# A helical minibinder against CheW

The target is the chemotaxis protein CheW from Lacrimispora indolis. Its binding site is a largely hydrophobic patch of strands, bordered by a helix and loops.

Target sequence: MEERMSSTNELQVLVTGVAGNTFGINIAKIQELAWYQDVQRIPHSNPCIEGTVHLRGEAFTVVDLAKYLDLPASKDPEHDLLIIMGFKQMGMAFHVHQADAISRISWETIEKPDSELYGDKDNIVIGIAKADDRVITLIDLEWIMHEIAAVLSAEAQTSETADNYGNSNRESSFIGQVLCCE

Starting minibinder, 72 residues: MSEEKRKELKRLQKEYAKVLKERDRFVREYEEAKAKYGPDGLAISKEEFEEIDFEYRIELIILVLEMPKVQQ

Computed backbone of the complex, before any changes:
């Protein structure tokens, strides 16, 4: 009886790794998993933003999850992966160092996060799970996506004010529109 | 790199492309029908569409996870 109810109360996560740390991402939020290659690096004032990647005619902002979490950079980025989050026309690709498997985690087994694990970034930690003799930190990439999108929207407004001739990309600078059209 | 790994990668890449094409067709046909008939005129609900699309996304992710890492 409870086992049937538990299968309807499970979270499916992509088990992914960053600098030897194991994270779990709700797979319902993931649009696609892709290889890191073809990332067009563009310097940005926010150090977590690596540049852009184009997938089937859509552009995605590449976010360095290691940098966001203050973890070491990849030693072999050409074999890394991108977790594509394309929810409601927001397009971000999270750079991770590996991806292992999809795991089913019972909600009942998820433990309260340690509020000091990532300092000021406690808002992204959903909980702690244990699977296959590993501790998995469940994180909310959607929260990070909204945070970065707000940064990009603010910079588009500043650039638009300082550069009114179309370099603010009236045709191509729709990041604020993506947020507003939600 | 072994010939077996090269064959397996090509097989998985071909399967990935096939599944992706099937998903894209499913999504396109759904959106076209929605634009033509409105959301209340569809043969499947929004919830049913999202469930089918989710299964495609899971299958595509699993295919990437199964691909062998290849050095040149």
């Amino acid at each position: 009886m409870e086992e049937r109810m538990s299968s309807t109360n499970e979270l499916q996560v992509l088990v992914t790794g960053v600098a030897g740390n194991t994270f779990g991402i709700n797979i319902a939020k993931i649009q696609e998993l892709a290889w890191y290659q073809d990332v067009q690096r563009i310097p940005h004032s926010n150090p977590c933003i690596e540049g852009t990647v184009h997938l089937r005619g859509e552009a995605f902002t590449v976010v360095d999850l290691a940098k966001y979490l203050d973890l070491p950079a990849s030693k072999d980025p050409e074999h890394d992966l991108l977790i594509i989050m394309g929810f409601k026309q927001m397009g971000m690709a999270f750079h991770v160092h590996q991806a292992d498997a999809i795991s089913r985690i019972s909600w009942e087994t998820i433990e309260k996060p340690d509020s000091e694990l990532y300092g000021d970034k406690d808002n992204i930690v959903i909980g702690i799970a244990k699977a296959d003799d590993r501790v998995i930190t469940l994180i909310d990439l959607e929260w990070i996506m909204h945070e970065i999108a707000a940064v990009l929207s603010a910079e588009a407004q500043t650039s638009e004010t300082a550069d009114n001739y179309g370099n603010s990309n009236r045709e191509s600078s729709f990041i604020g529109q993506v947020l507003c059209c939600e | 790199m072994s010939e077996e790994k090269r064959k397996e990668l090509k097989r998985l890449q071909k399967e990935y492309a096939k599944v992706l094409k099937e998903r894209d067709r499913f999504v396109r046909e759904y959106e076209e029908a929605k634009a033509k008939y409105g959301p209340d005129g569809l043969a499947i609900s929004k919830e049913e569409f999202e469930e089918i699309d989710f299964e495609y996304r899971i299958e595509l992710i699993i295919l990437v996870l199964e691909m062998p890492k290849v050095q040149q």

The binder's second helix lays Phe54, Arg57, Ile58, Ile61, Ile62, Val64 and Leu65 across the site, while its first helix contributes Tyr16 and Leu20. All structures and effects here are predictions, and none comes from measurement. Each variant is compared with the parent sequence, the best design up to that point.

## The polar rim and target Ile27

The first variant combines Y16L, R57K and I58T, and predicted affinity decreases sharply. In the parent sequence, Tyr16 hydrogen-bonds to target Glu32, Arg57 to the backbone of target Ala28 and Ile30, and Ile58 rests against target Ile27. The variant cannot be placed reliably on CheW. Weaker hydrogen bonding and lost hydrophobic surface could both contribute.

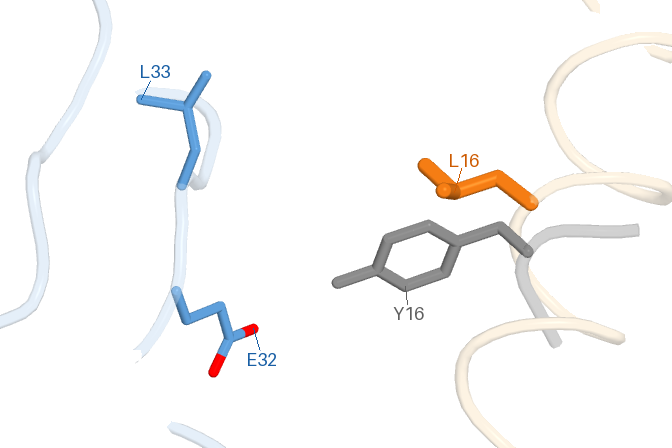
Y16L near target Glu32 and Leu33, overlaid on the parent pose, with the old side chain gray, the new one orange and target residues blue. Dashes in these pictures mark polar contacts in a single prediction; the discussion ignores those that don't recur across predictions.

Together, L20K, F54Y and R57Y are predicted to be very harmful. Binder Leu20 originally lies against target Arg56, and Phe54 covers target Ile27 and Ala28. No dependable binding mode emerges. Lysine may repel target Arg56, and tyrosine probably cannot reproduce the backbone hydrogen bonds of binder Arg57.

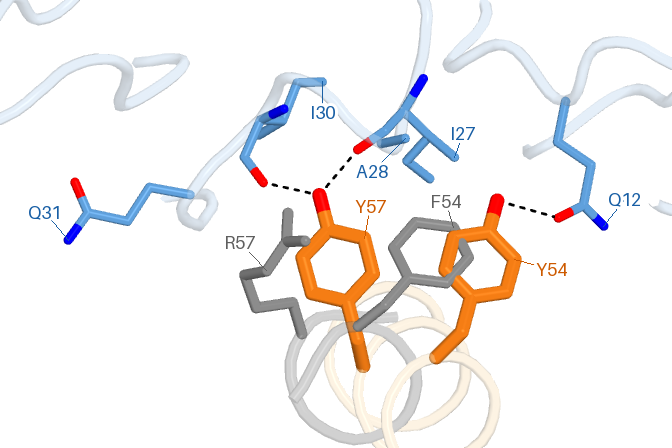
R57Y and F54Y beside target Ile27, Ala28, Ile30 and Gln31.

With F54E, R57W and I58V, predicted affinity decreases greatly. The complex is too uncertain to read new contacts from. The mutations put a charge and a smaller side chain where the binder covered target Ile27, and remove the arginine that held the neighboring backbone. Any of these could be responsible.

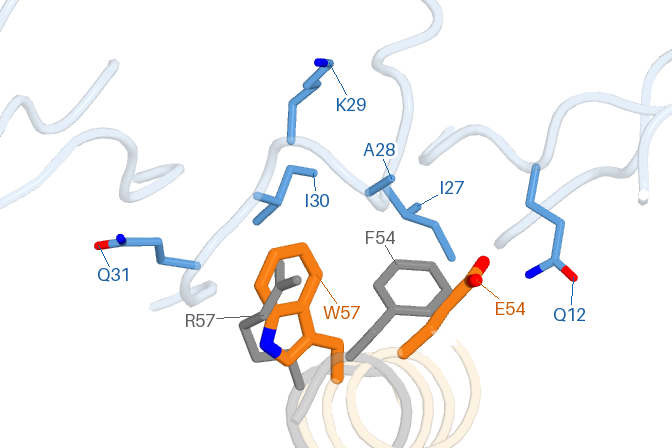
R57W and F54E with target Gln12 and the stretch from Ile27 to Gln31.

## Target Leu33 and its surroundings

V64A alone is predicted to be severely harmful. Binder Val64 sits against target Leu33, and the alanine variant has no well-defined placement. Alanine is presumably too short to fill that space.

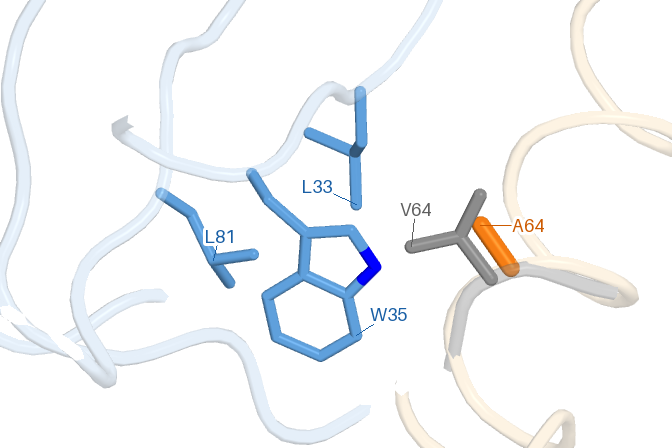
V64A near target Leu33, Trp35 and Leu81.

When Y16L is tried by itself, predicted affinity decreases steeply. Leucine has no hydroxyl to offer target Glu32, and the binder's position becomes uncertain. The hydrogen bond, the aromatic ring or both seem to matter in this parent. This mutation could account for the first variant's result, though that does not clear R57K or I58T.

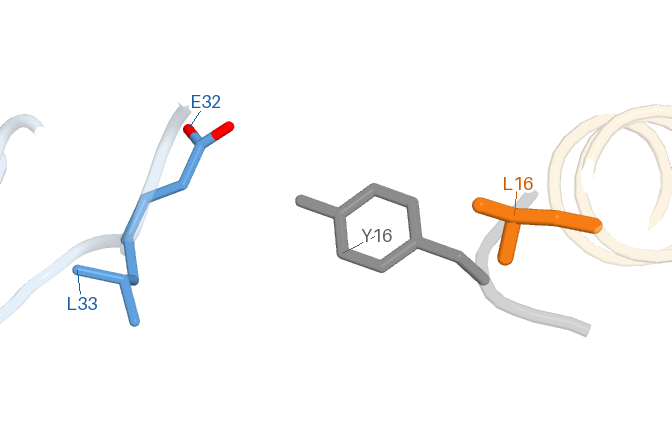
Y16L superimposed on the parent pose beside target Glu32 and Leu33.

L65N brings a large decrease in predicted affinity. Binder Leu65 nestles among target Leu14, Leu33, Ala99 and Ala101, while the variant yields no trustworthy complex. Asparagine is similar in size, but its amide would likely shed water without finding good partners among these nonpolar side chains.

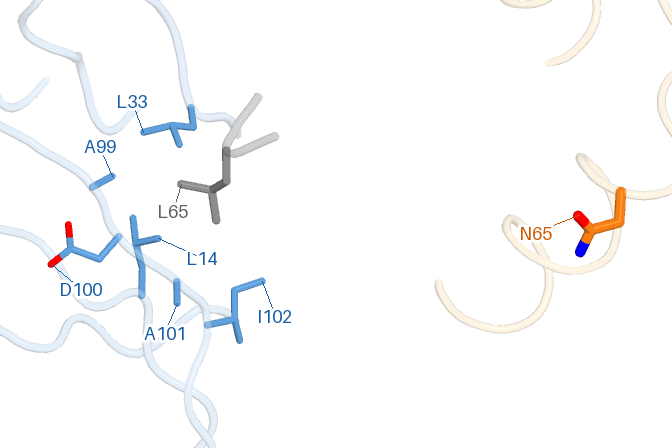
L65N laid onto the parent pose among target Leu14, Leu33, Ala99 and Ala101.

The combination of R23Q, R57K and M67F is predicted to be highly harmful. In the parent sequence, Arg23 only grazes target Gln31, as Met67 does target Trp35. The variant's placement is unresolved. Suspicion falls on R57K, since lysine keeps the charge but lacks the broad guanidinium group that can bridge backbone carbonyls, although no variant isolates it.

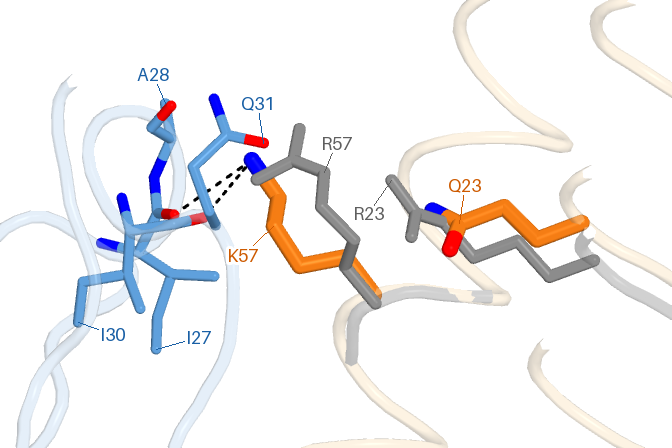
R57K and R23Q near target Ile27, Ala28, Ile30 and Gln31.

Predicted affinity decreases with Y16K, F54L and L65H. The binder adopts a different pose, in which Lys16 forms a salt bridge with target Glu182 and Leu54 only brushes the region around target Ile27. His65 leaves the leucine's pocket to lie against target Trp35 and Leu81 and hydrogen-bond to the backbone of target His79. These contacts apparently do not make up for the original packing.

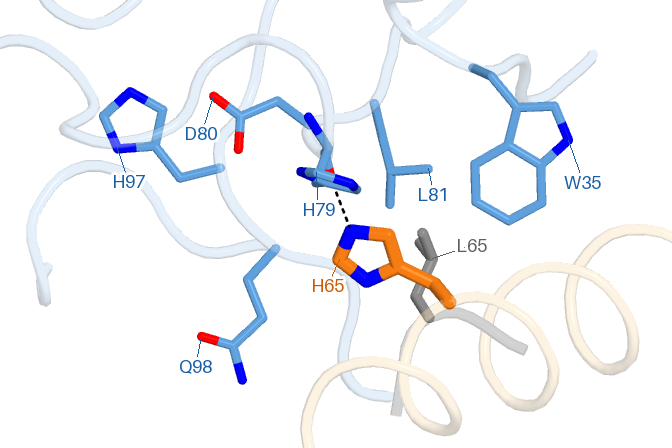
L65H near target Trp35, His79 and Leu81, with the old binder laid onto the new pose.

The mutation I61L is predicted to be strongly harmful. Binder Ile61 occupies the center of the interface, amid target Ile27, Ile30, Leu33 and Ile102, and no reliable arrangement is found with leucine. The two side chains are isomers, which suggests that the position of the branch matters here.

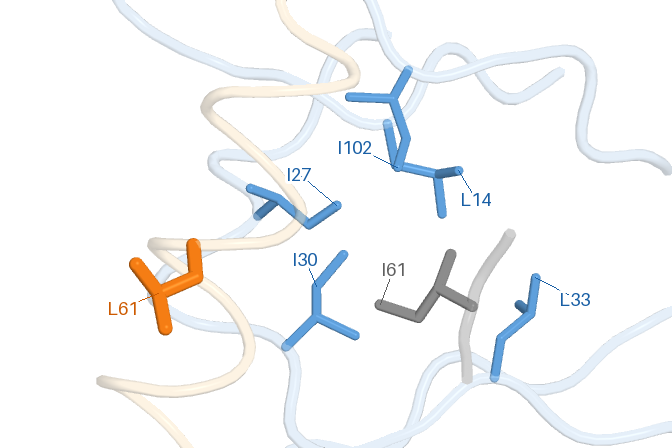
I61L overlaid on the parent pose among target Ile27, Ile30, Leu33 and Ile102.

For R23Y, I61V and L65K together, predicted affinity decreases sharply. The mutations alter a light contact with target Gln31, the central packing and the pocket beside target Leu14, and the new contacts cannot be determined. Burying a charged lysine in that pocket is a plausible cause, consistent with L65N.

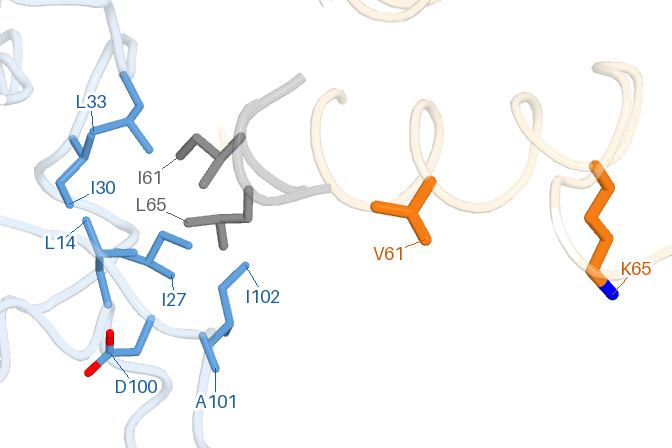
L65K and I61V on the parent pose, with target Leu14, Ile27, Leu33 and Ile102.

## The flanks near target Trp35 and Ile102

A variant carrying Y16H, K34V and Q71M shows a large decrease in predicted affinity. In the parent sequence, Lys34 has no lasting contact and Gln71 only skims target His79. No clear pose results. Histidine may fall short of target Glu32, which would fit Y16L, but the other mutations cannot be excluded.

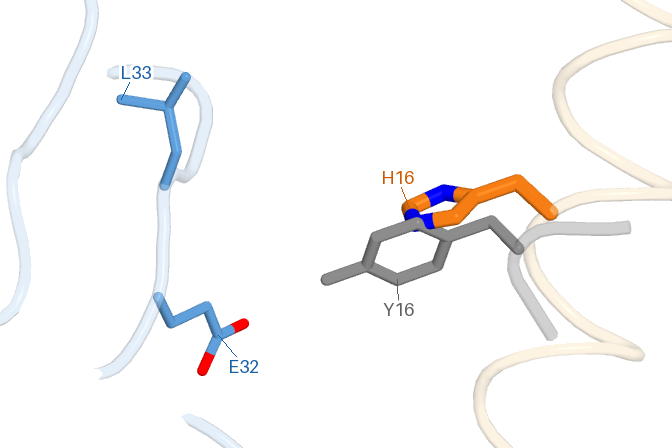
Y16H superimposed on the parent pose near target Glu32 and Leu33.

M67V is predicted to be harmful. Valine nevertheless settles against target Trp35, which methionine hardly reached. Binder Pro68 also gains contact with that ring, and Leu65 with target Asp100. The contacts do not explain the result.

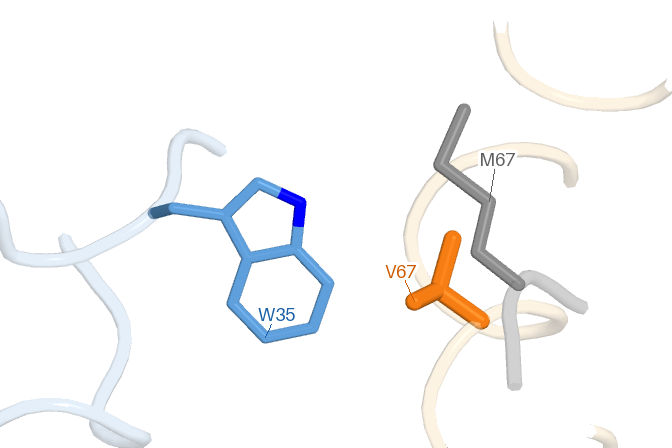
M67V beside target Trp35.

With D24L, K46E and I62E, predicted affinity increases. Binder Leu24 lightly touches target Arg56, where aspartate had no stable contact, and position 46 stays off the interface. Glu62 lies against target Ile102 as isoleucine did, presumably through its methylene groups, while Leu65 adds contact with target Asp100. These modest changes do not single out a cause. All three mutations pass into the new parent sequence.

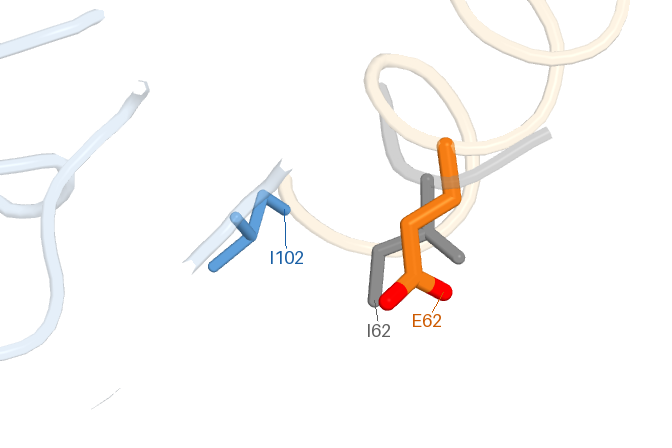
I62E beside target Ile102.

## The binder's outer surface and the rim at target Ala28

Adding E48N, E50P and R57E is predicted to be very harmful. The pose changes: binder positions 48 and 50, previously making little or no contact, now graze target Ile110 and rest on target Ile126, respectively. Glu57 touches target Ala28 and hydrogen-bonds to target Asn26, but the arginine's backbone bonds are gone. A carboxylate cannot donate to carbonyls, and proline may distort the second helix, so either could drive the loss.

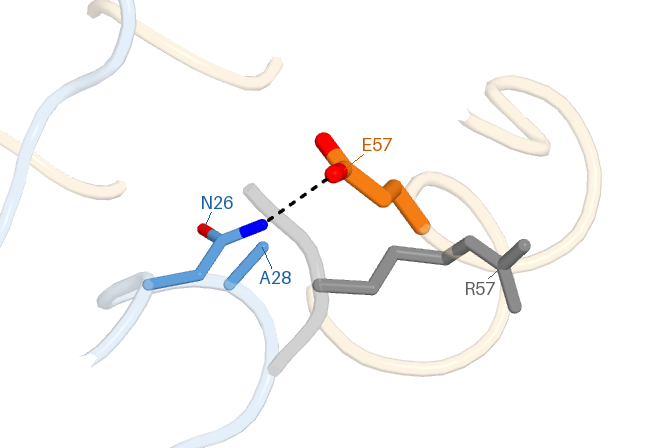
R57E near target Asn26 and Ala28, with the old binder laid onto the new pose.

K36R is predicted to be harmless, leaving the design about level with its parent. Neither side chain engages the target steadily from this spot on the first helix, and the charge is conserved. The mutation is not kept.

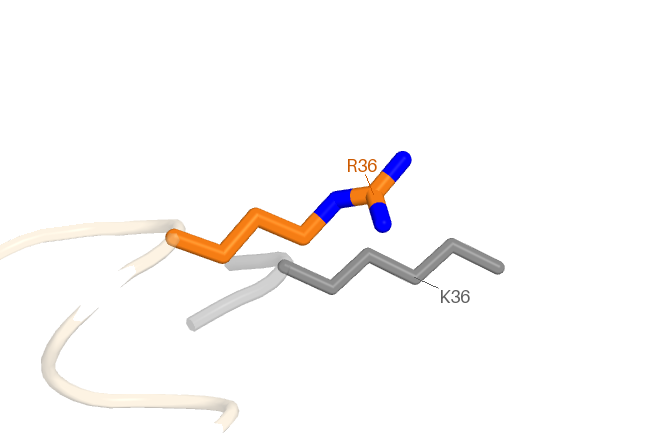
K36R, with no target residue close enough to draw.

## The hydrophobic center and its edge

Predicted affinity is essentially unchanged by I61V. Valine keeps contact with target Ile27, Leu33 and Ile102 while losing Ile30. Like isoleucine, it branches at the beta carbon, which may explain why it is tolerated where leucine is not, although those variants have different parents. The parent sequence retains Ile61.

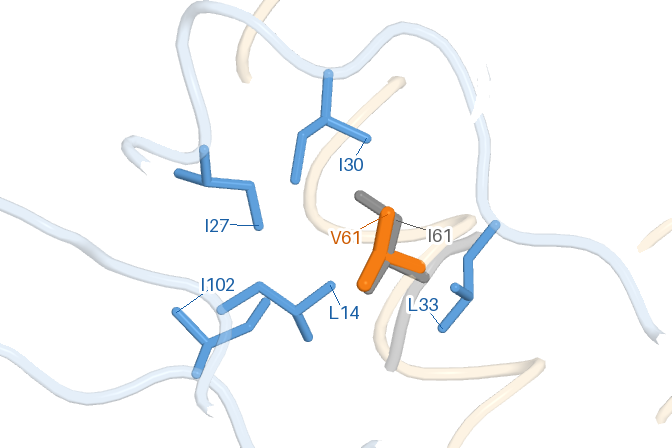
I61V among target Leu14, Ile27, Ile30, Leu33 and Ile102.

P68I is predicted to be helpful. Binder Pro68, near the end of the second helix, has no persistent contact, whereas isoleucine fits against target Trp35 and Leu81. This likely extends the hydrophobic interface, and removing proline may also steady the helix. The mutation is kept.

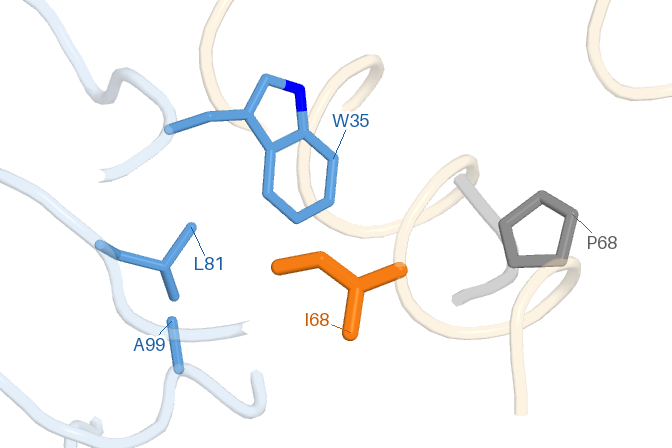
P68I near target Trp35, Leu81 and Ala99.

## The whole interface

The best design carries D24L, K46E, I62E and P68I. Its predicted affinity is far higher than the starting design's, and its interface is modelled with confidence.

Final sequence: MSEEKRKELKRLQKEYAKVLKERLRFVREYEEAKAKYGPDGLAISEEEFEEIDFEYRIELIELVLEMIKVQQ

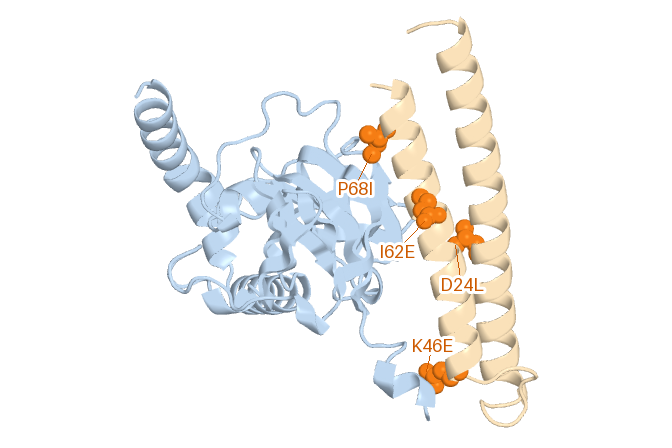
The final complex, with the target pale blue, the binder pale orange and side chains that differ from the start as orange spheres.

The predictions favor a helix that presents a continuous hydrophobic face to CheW. That means a beta-branched isoleucine or valine at binder position 61, valine rather than alanine at 64 against target Leu33, leucine at 65 in the nonpolar pocket, and isoleucine rather than proline at 68 against target Trp35 and Leu81. Binder Phe54 and Ile58 cover target Ile27, though neither is tested alone, and position 62 can accommodate glutamate.

At the rim, the predictions favor keeping binder Arg57 on the backbone of target Ala28 and Ile30, with the caveat that every replacement comes alongside other mutations. Binder Tyr16 matters in the starting design, although its bond to target Glu32 is not among the final model's main contacts. There, binder Arg23 hydrogen-bonds to target Gln31, and Gln71 rests on target Trp35. The changes to avoid, on these predictions, are polar or charged side chains at binder position 65, leucine at 16 or 61, alanine at 64, valine at 67 and, probably, any loss of Arg57.